The target is a BON domain-containing protein from an Armatimonadota bacterium: MVDVATEAMIHARLAENPRLDAEEIEASVYGPRVVLRGRVRTQREREEAEAAVRQMRGVEQVDNRLVVTGEPI

The starting antibody Fv (numbered sequentially per chain, H: for heavy and L: for light, with target residues unprefixed) is: VH: EVQLLESGGGLVQPGGSLRLSCAASGFLFSSYSMSWVRQAPGKGLEWVSAISGRGDRTYYADSVKGRFTISRDNSKNTLYLQMNSLRAEDTAVYYCARRKPGFFAVFDLWGRGTLVTVSS VL: QSVLTQPPSVSAAPGQKVTISCSGSSSDPDVDFVSWYQQLPGTAPKLLIYDNIKRASGIPDRFSGSKSGTSATLGITGLQTGDEADYYCGTSDFSRYAAVFGGGTKLTVL

Backbone model:
């Protein structure tokens, strides 16, 4: 069964993607709105994080505040 | 039931070493990032160190970098802090704290703390 | 580098309301994701509020969090003598992947 997204579920979903460092991403859930903060290395990673969250049940808005650092893995 | 229990505190001379342990029970330990937070007598809270659930990432406050090493043994549900080159300013109660998933710095479970005293 | 500023003490009578503020430094004015902790005398801290406004499990609704401009605020209504404690705000420092705590506020219930 798919539950409505929570901060922990968003963290787990992001951690499944080996291109993302989920330990450096925070998610705040306000009903259907999710705010992402933290750091990613590339614009592609920023977009992948948002896309993964948008696919989760109950998410209608993503406010993506992730900063792209450009640092290597 | 769901709890964290620190041990290993004590009296040590400046320059000495001490290893703290934190036993976790009642939850899936390996799924949680963990931190050490300390509190000097009569003072506020100071974050010391963090480690990812798998143990592959570690983070330290500037005040302890190079002297302290955080580690974990997920098969024993135990968090560790190796403290070397101890100084008087390291005197504090050391708390083991569990990080709420999805947050850098939200601690939803705390141990009772263990006192470290660094004194001649 | 973030510094969180709290008043050193506040007081109020039983049954009253009190607020405790938490402000970021001038170099990092965003306190969007503030947490609040209660530390009763001789005990470990306990999470009250996270993400500015969300109550931790088991925390009664007379504890509330809010944000006004650059400051976060913990509100406590219906004060009880058992609320007498030190209160800390906390936040993330994204530049260092670190936690930062405020200096603490001692609440006295008179």
């Amino acid at each position: 069964m798919v539950d409505v997204a929570t901060e922990a579920m968003i963290h787990a979903r992001l951690a499944e993607n080996p291109r993302l460092d989920a330990e450096e991403i925070e998610a705040s859930v306000y009903g259907p709105r999710v705010v992402l903060r933290g750091r990613v290395r590339t614009q592609r990673e920023r977009e992948e994080a948002e896309a993964a969250v948008r696919q989760m049940r109950g998410v209608e808005q993503v406010d993506n505040r992730l900063v792209v650092t450009g640092e290597p893995i | 039931e769901v709890q964290l229990l620190e041990s290993g505190g004590g009296l040590v001379q400046p320059g000495g070493s001490l290893r703290l342990s934190c036993a976790a029970s009642g939850f899936l330990f390996s799924s949680y990032s963990m931190s050490w937070v300390r509190q000097a007598p009569g003072k506020g809270l100071e974050w010391v160190s963090a480690i990812s659930g798998r143990g592959d990432r570690t983070y330290y406050a500037d005040s302890v970098k190079g002297r302290f090493t955080i580690s974990r043994d997920n098969s024993k549900n135990t968090l560790y802090l190796q403290m070397n080159s101890l100084r008087a300013e390291d005197t504090a109660v050391y708390y083991c704290a569990r990080r709420k998933p999805g947050f850098f710095a939200v601690f939803d479970l705390w141990g009772r703390g263990t006192l470290v005293t660094v004194s001649s | 580098q973030s510094v969180l500023t709290q008043p050193p003490s506040v007081s109020a009578a039983p049954g009253q309301k009190v607020t405790i503020s938490c402000s970021g430094s001038s170099s990092d004015p965003d306190v969007d994701f503030v947490s609040w902790y209660q530390q009763l005398p001789g005990t470990a801290p306990k999470l009250l509020i996270y993400d500015n406004i969300k109550r931790a499990s088991g925390i009664p609704d007379r504890f509330s969090g809010s944000k006004s401009g650059t400051s976060a605020t913990l509100g406590i209504t219906g004060l009880q003598t058992g609320d007498e404690a030190d209160y800390y705000c906390g936040t993330s420092d994204f530049s260092r992947y670190a936690a930062v705590f405020g200096g603490g506020t001692k609440l006295t219930v008179l």

Every binding outcome here is computed from predicted structures, and nothing is measured.

Problem: I'm planning to introduce H:p.Gly53Arg + H:p.Phe103Tyr. What happens to binding?

Solution: Predicted binding increases. H:Gly53 only grazes Glu23, whereas arginine forms a salt bridge and a backbone hydrogen bond with it. H:Phe103 rests against Glu7; tyrosine, with its added hydroxyl, hydrogen-bonds to that acid and contacts His11 and Glu26. Either mutation may help, and both enter the baseline.

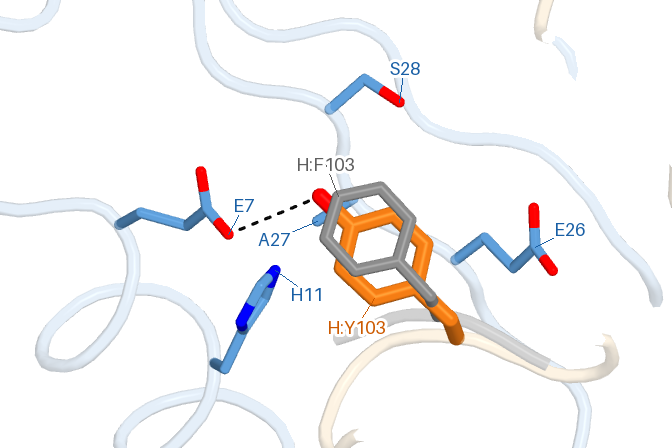
H:p.Phe103Tyr, with the old side chain gray, the new one orange, and target residues including Glu7, His11 and Glu26 blue. The close-ups each come from a single predicted structure, whose polar contacts are dashed; the description keeps to bonds found in a majority of the models.

Problem: Is the L:p.Tyr50Pro + L:p.Tyr97Asp variant worse at binding than the baseline?

Solution: Yes, it is predicted to be worse. Proline cannot replace the hydrogen bond from framework residue L:Tyr50 to Glu7. L:Asp97 trades tyrosine's hydrogen bond and packing with Arg39 for a salt bridge, while H:Ser33 and H:Ser52 lose Glu23. The baseline stands.

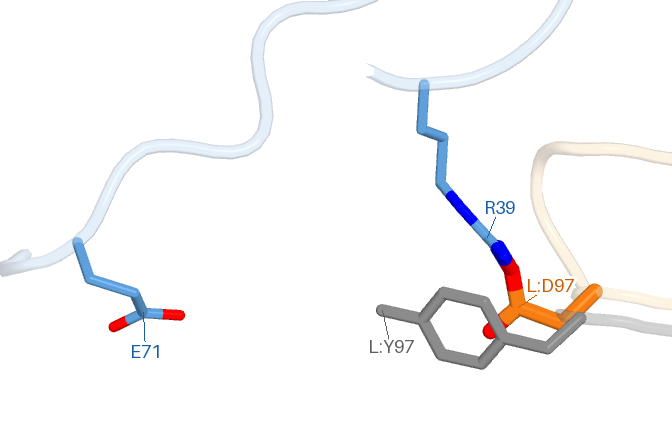
L:p.Tyr97Asp beside target Arg39 and Glu71.

Problem: Which direction does affinity move with L:p.Phe33Leu + L:p.Ser92Thr?

Solution: Downward, in the prediction. The L:Phe33 ring spans Ser28, Tyr30, Val35 and Arg37, but leucine reaches only Arg37. Threonine loses the hydrogen bond from L:Ser92 to Glu26. Both mutations plausibly loosen the fit against the target's strands, and neither is kept.

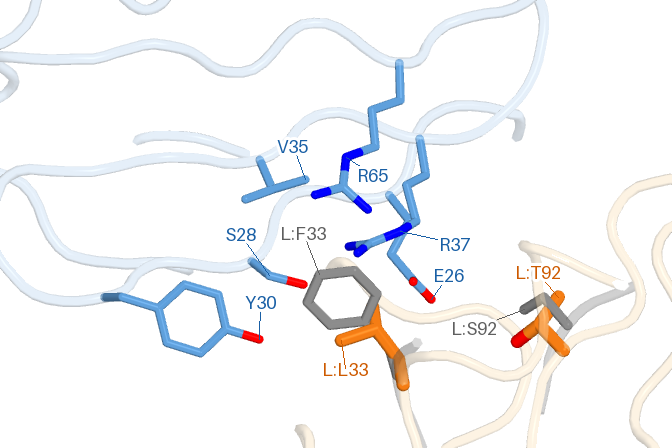
L:p.Phe33Leu + L:p.Ser92Thr with target Glu26, Ser28, Tyr30, Val35 and Arg37.

Problem: So if I introduce H:p.Gly102Glu + L:p.Tyr50Gln, does binding go down?

Solution: Yes, predicted binding drops sharply. H:Gly102 pairs backbone to backbone with Ala27. Glutamate loses that hydrogen bond and lies against Ala8 and Glu7, where like charges may repel. L:Gln50 also gives up tyrosine's bond to Glu7. The pair is discarded.

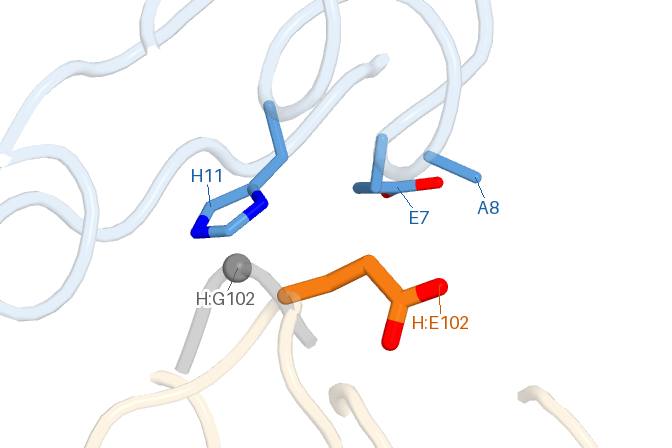
H:p.Gly102Glu near target Glu7, Ala8 and His11.

Problem: If we introduce L:p.Tyr97Ala, should we expect the binder to improve?

Solution: Yes, improvement is expected. Tyrosine's hydrogen bond and packing with Arg39 give way to faint contact with Glu24 and Arg39. H:Tyr59 gains Glu23 and H:Phe104 gains Glu24, although H:Arg53 loses its bonds to Glu23. The contacts offer no clear explanation; perhaps less bulk lets neighbouring loops settle. Alanine joins the baseline.

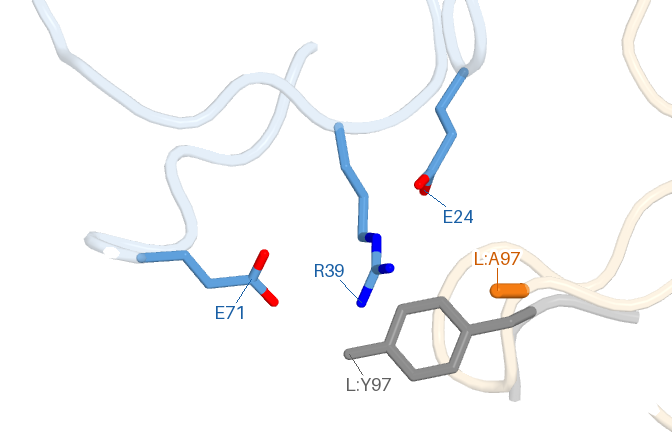
L:p.Tyr97Ala with target Glu24, Arg39 and Glu71.

Problem: For H:p.Tyr59Gln + H:p.Tyr103Phe, what is the direction of any change in binding?

Solution: Downward: modelled binding deteriorates. H:Tyr59 lies against Glu23 and Glu24 and hydrogen-bonds to the latter, while glutamine makes no lasting contact. H:Phe103 still meets His11 and Glu26 but lacks the hydroxyl for Glu7. Either lost bond could matter, and both tyrosines stay.

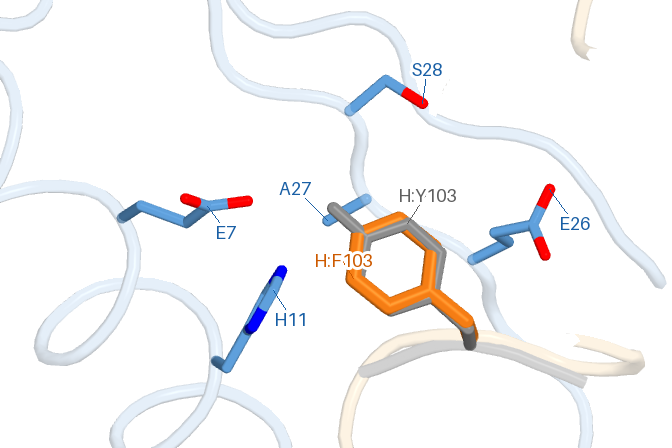
H:p.Tyr103Phe among target Glu7, His11 and Glu26.

Problem: I'm planning to introduce H:p.Arg57Lys. What happens to binding?

Solution: Predicted binding stays about the same. Arginine forms salt bridges with Asp21 and Glu24; lysine keeps the first and leans against Asp21 and Glu23. Either positive side chain seems to suit this acidic loop. The baseline retains arginine.

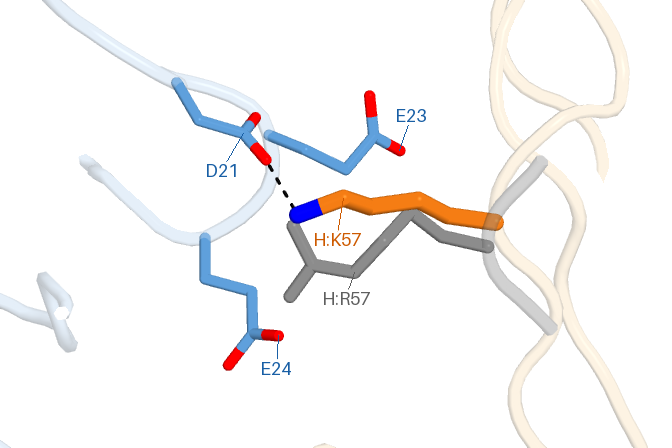
H:p.Arg57Lys facing target Asp21, Glu23 and Glu24.

Problem: Is the H:p.Ser33Gly + L:p.Phe94Ile variant worse at binding than the baseline?

Solution: No, they are predicted to be comparable. Glycine loses serine's hydrogen bond to Glu23. Isoleucine keeps phenylalanine's packing against Gly38 and Arg39, but loses Glu26, Arg37 and the backbone bond to Arg39. A restored salt bridge from H:Arg53 to Glu23 may compensate. This step leaves the baseline unchanged.

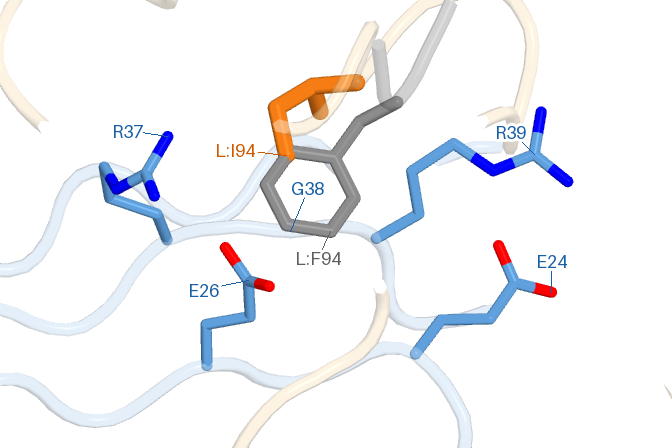
L:p.Phe94Ile beside target Glu26, Arg37, Gly38 and Arg39.

Problem: Which direction does affinity move with H:p.Arg57Lys + H:p.Phe104Leu?

Solution: Computed affinity moves downward. Lysine keeps both salt bridges, and leucine preserves the packing against Glu24 and Glu26 and the backbone bond to Glu26, so these contacts do not explain the decline. Nearby, H:Ser52 and H:Tyr59 lose packing on the acidic loop while H:Arg53 gains it. The pair is set aside.

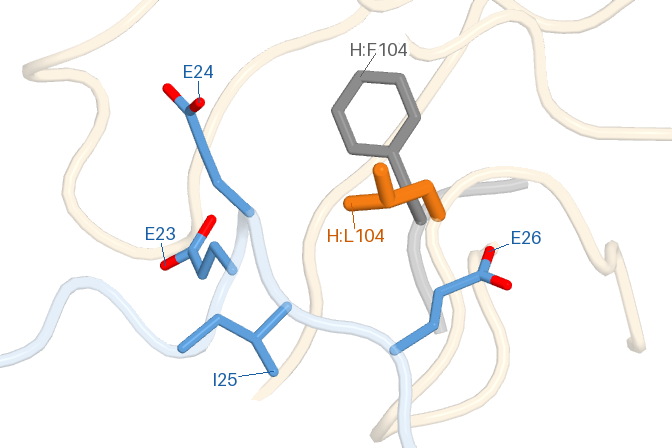
H:p.Phe104Leu along target Glu23 to Glu26.

Problem: So if I introduce H:p.Tyr103Leu + L:p.Phe94Asp, does binding go down?

Solution: Yes, predicted binding falls steeply. Leucine still touches His11 and Glu26 but cannot replace tyrosine's bond to Glu7. L:Asp94 loses all of phenylalanine's contacts with Glu26, Arg37, Gly38 and Arg39, suggesting that nearby arginines do not make this a good site for an acid. Neither mutation is kept.

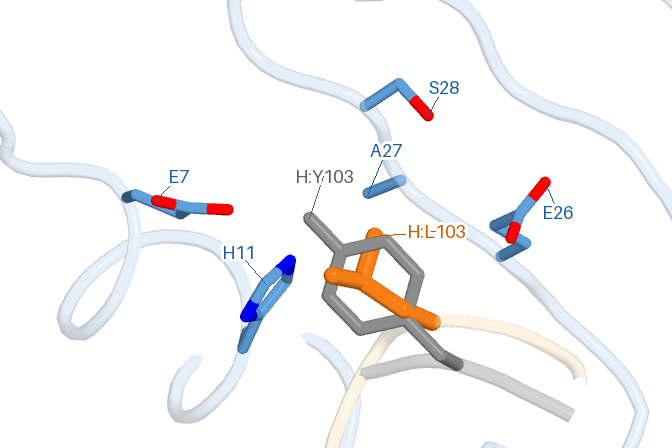
H:p.Tyr103Leu with target Glu7, His11 and Glu26.

Problem: If we introduce H:p.Ser52His, should we expect the binder to improve?

Solution: No, expect a decline. Histidine contacts Glu23 as serine does, but H:Ser33 and H:Arg99 lose their hydrogen bonds to that residue. The larger ring probably disturbs how Glu23 sits among its partners. Serine stays.

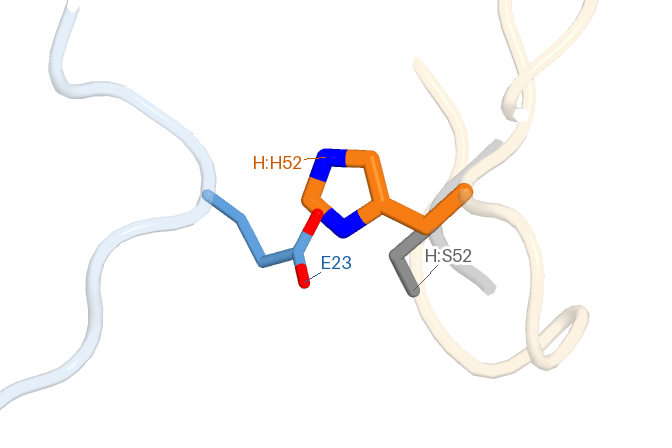
H:p.Ser52His next to target Glu23.

Problem: For H:p.Ser33Asp + H:p.Gly102Pro, what is the direction of any change in binding?

Solution: Downward: modelled binding deteriorates greatly. Aspartate loses serine's hydrogen bond to Glu23 and may repel it. Proline touches His11 and Glu26 but loses glycine's backbone bond to Ala27, plausibly because it is rigid and has no amide hydrogen. The baseline holds.

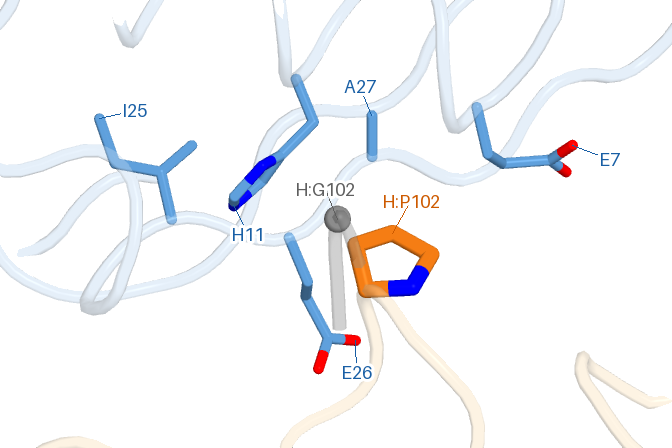
H:p.Gly102Pro near target His11, Glu26 and Ala27.

Problem: I'm planning to introduce H:p.Phe104Leu + L:p.Phe94Ile. What happens to binding?

Solution: Predicted binding increases. H:Leu104 preserves phenylalanine's contacts with Glu24 and Glu26, and L:Ile94 covers less surface but retains Gly38 and the backbone bond to Arg39. H:Arg53 regains its bonds to Glu23 as H:Ser33 and H:Ser52 loosen theirs. Both mutations appear in earlier steps with other partners and no gain, so the benefit seems to depend on context. Both enter the baseline.

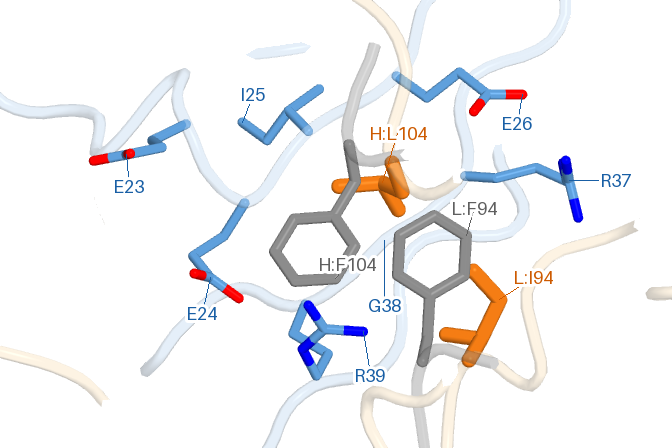
H:p.Phe104Leu + L:p.Phe94Ile with target Glu24, Glu26, Gly38 and Arg39.

Problem: Is the H:p.Arg57Asp + H:p.Tyr103Leu variant worse at binding than the baseline?

Solution: Yes, it is predicted to be far worse. The variant cannot be placed reliably on the target, so its contacts are unknown. In the baseline, H:Arg57 pairs with Asp21 and Glu71, and H:Tyr103 bonds to Glu7. Reversing the charge and removing the hydroxyl presumably undermine both sites. Neither mutation is kept.

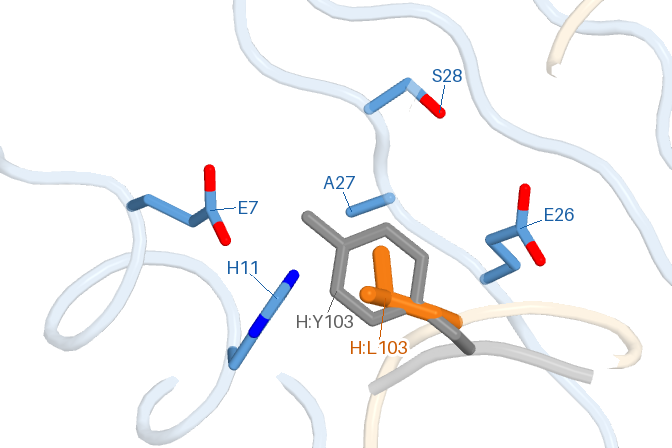
H:p.Tyr103Leu, laid onto the baseline's pose, near target Glu7, His11 and Glu26.

Problem: Which direction does affinity move with L:p.Asp30Tyr + L:p.Asp51Met?

Solution: Sharply downward, in the prediction. L:Tyr30 exchanges a salt bridge with Arg37 for packing against the target's Tyr30, Arg33 and Val35. L:Asp51, despite sitting near the like charges of Glu7 and Glu26, hydrogen-bonds to Ser28 and Tyr30; methionine merely brushes Glu7 and Ser28. H:Gly102 also loses Ala27. These polar losses appear to outweigh the gains, and both aspartates remain.

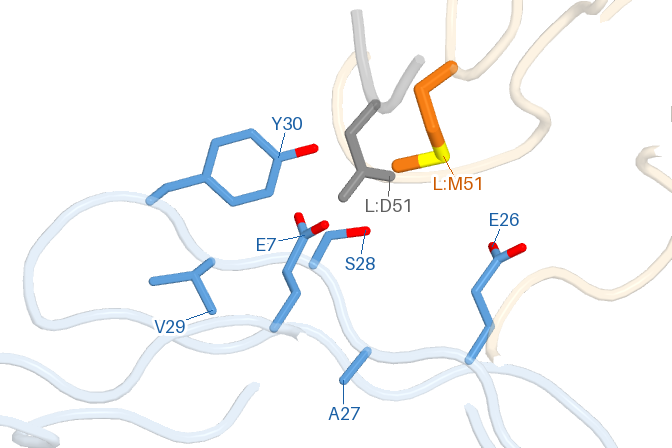
L:p.Asp51Met among target Glu7, Glu26, Ser28 and Tyr30.

Problem: So if I introduce H:p.Ser52Tyr + L:p.Ile94Tyr, does binding go down?

Solution: Yes, predicted binding drops a long way. Where serine only skims Glu23, H:Tyr52 presses against Glu23 and Glu24 and bonds to the latter. L:Tyr94 hydrogen-bonds to Glu26 and Arg37 but loses the backbone bond to Arg39. The richer contacts do not explain the drop, though crowding is possible. The baseline stands.

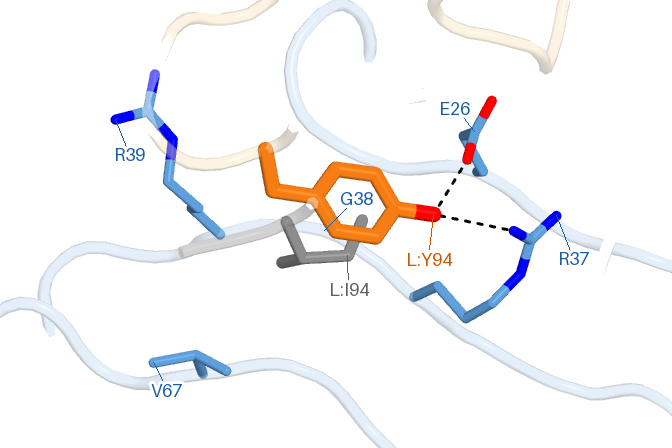
L:p.Ile94Tyr beside target Glu26, Arg37, Gly38 and Arg39.

Problem: Which design is best overall?

Solution: The one carrying H:p.Gly53Arg + H:p.Phe103Tyr + H:p.Phe104Leu + L:p.Phe94Ile + L:p.Tyr97Ala has a confidently modelled interface and is predicted to bind far better than the start: VH: EVQLLESGGGLVQPGGSLRLSCAASGFLFSSYSMSWVRQAPGKGLEWVSAISRRGDRTYYADSVKGRFTISRDNSKNTLYLQMNSLRAEDTAVYYCARRKPGYLAVFDLWGRGTLVTVSS VL: QSVLTQPPSVSAAPGQKVTISCSGSSSDPDVDFVSWYQQLPGTAPKLLIYDNIKRASGIPDRFSGSKSGTSATLGITGLQTGDEADYYCGTSDISRAAAVFGGGTKLTVL

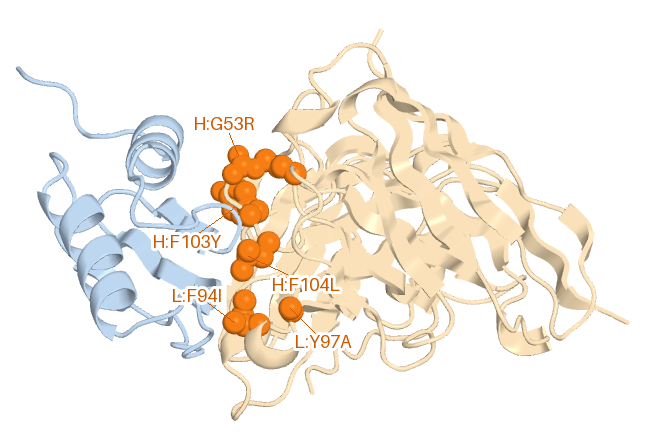
The whole final complex, with the target pale blue, the binder pale orange and side chains that differ from the start as orange spheres.

Problem: What does this target want from a binder?

Solution: The predictions favor positive charge and hydrogen-bond donors facing Asp21, Glu23 and Glu24: H:Arg53, arginine or lysine at H:57, and H:Tyr59, with a small H:Ser52 alongside. They favor H:Gly102 for backbone pairing with Ala27, and tyrosines at H:103 and L:50 for Glu7.

Across the target's strands, the preferred design keeps aromatic L:Phe33, small polar L:Asp51 and L:Ser92, and L:Asp30 opposite Arg37. Alanine suits L:97, and hydrophobic H:Leu104 and L:Ile94 are favored together.

The predictions discourage bulk at H:52, acids at H:33 or H:57, replacement of H:Gly102 or H:Tyr103, and aspartate or tyrosine at L:94. Most of these preferences come from paired mutations, so the share of each position remains an inference.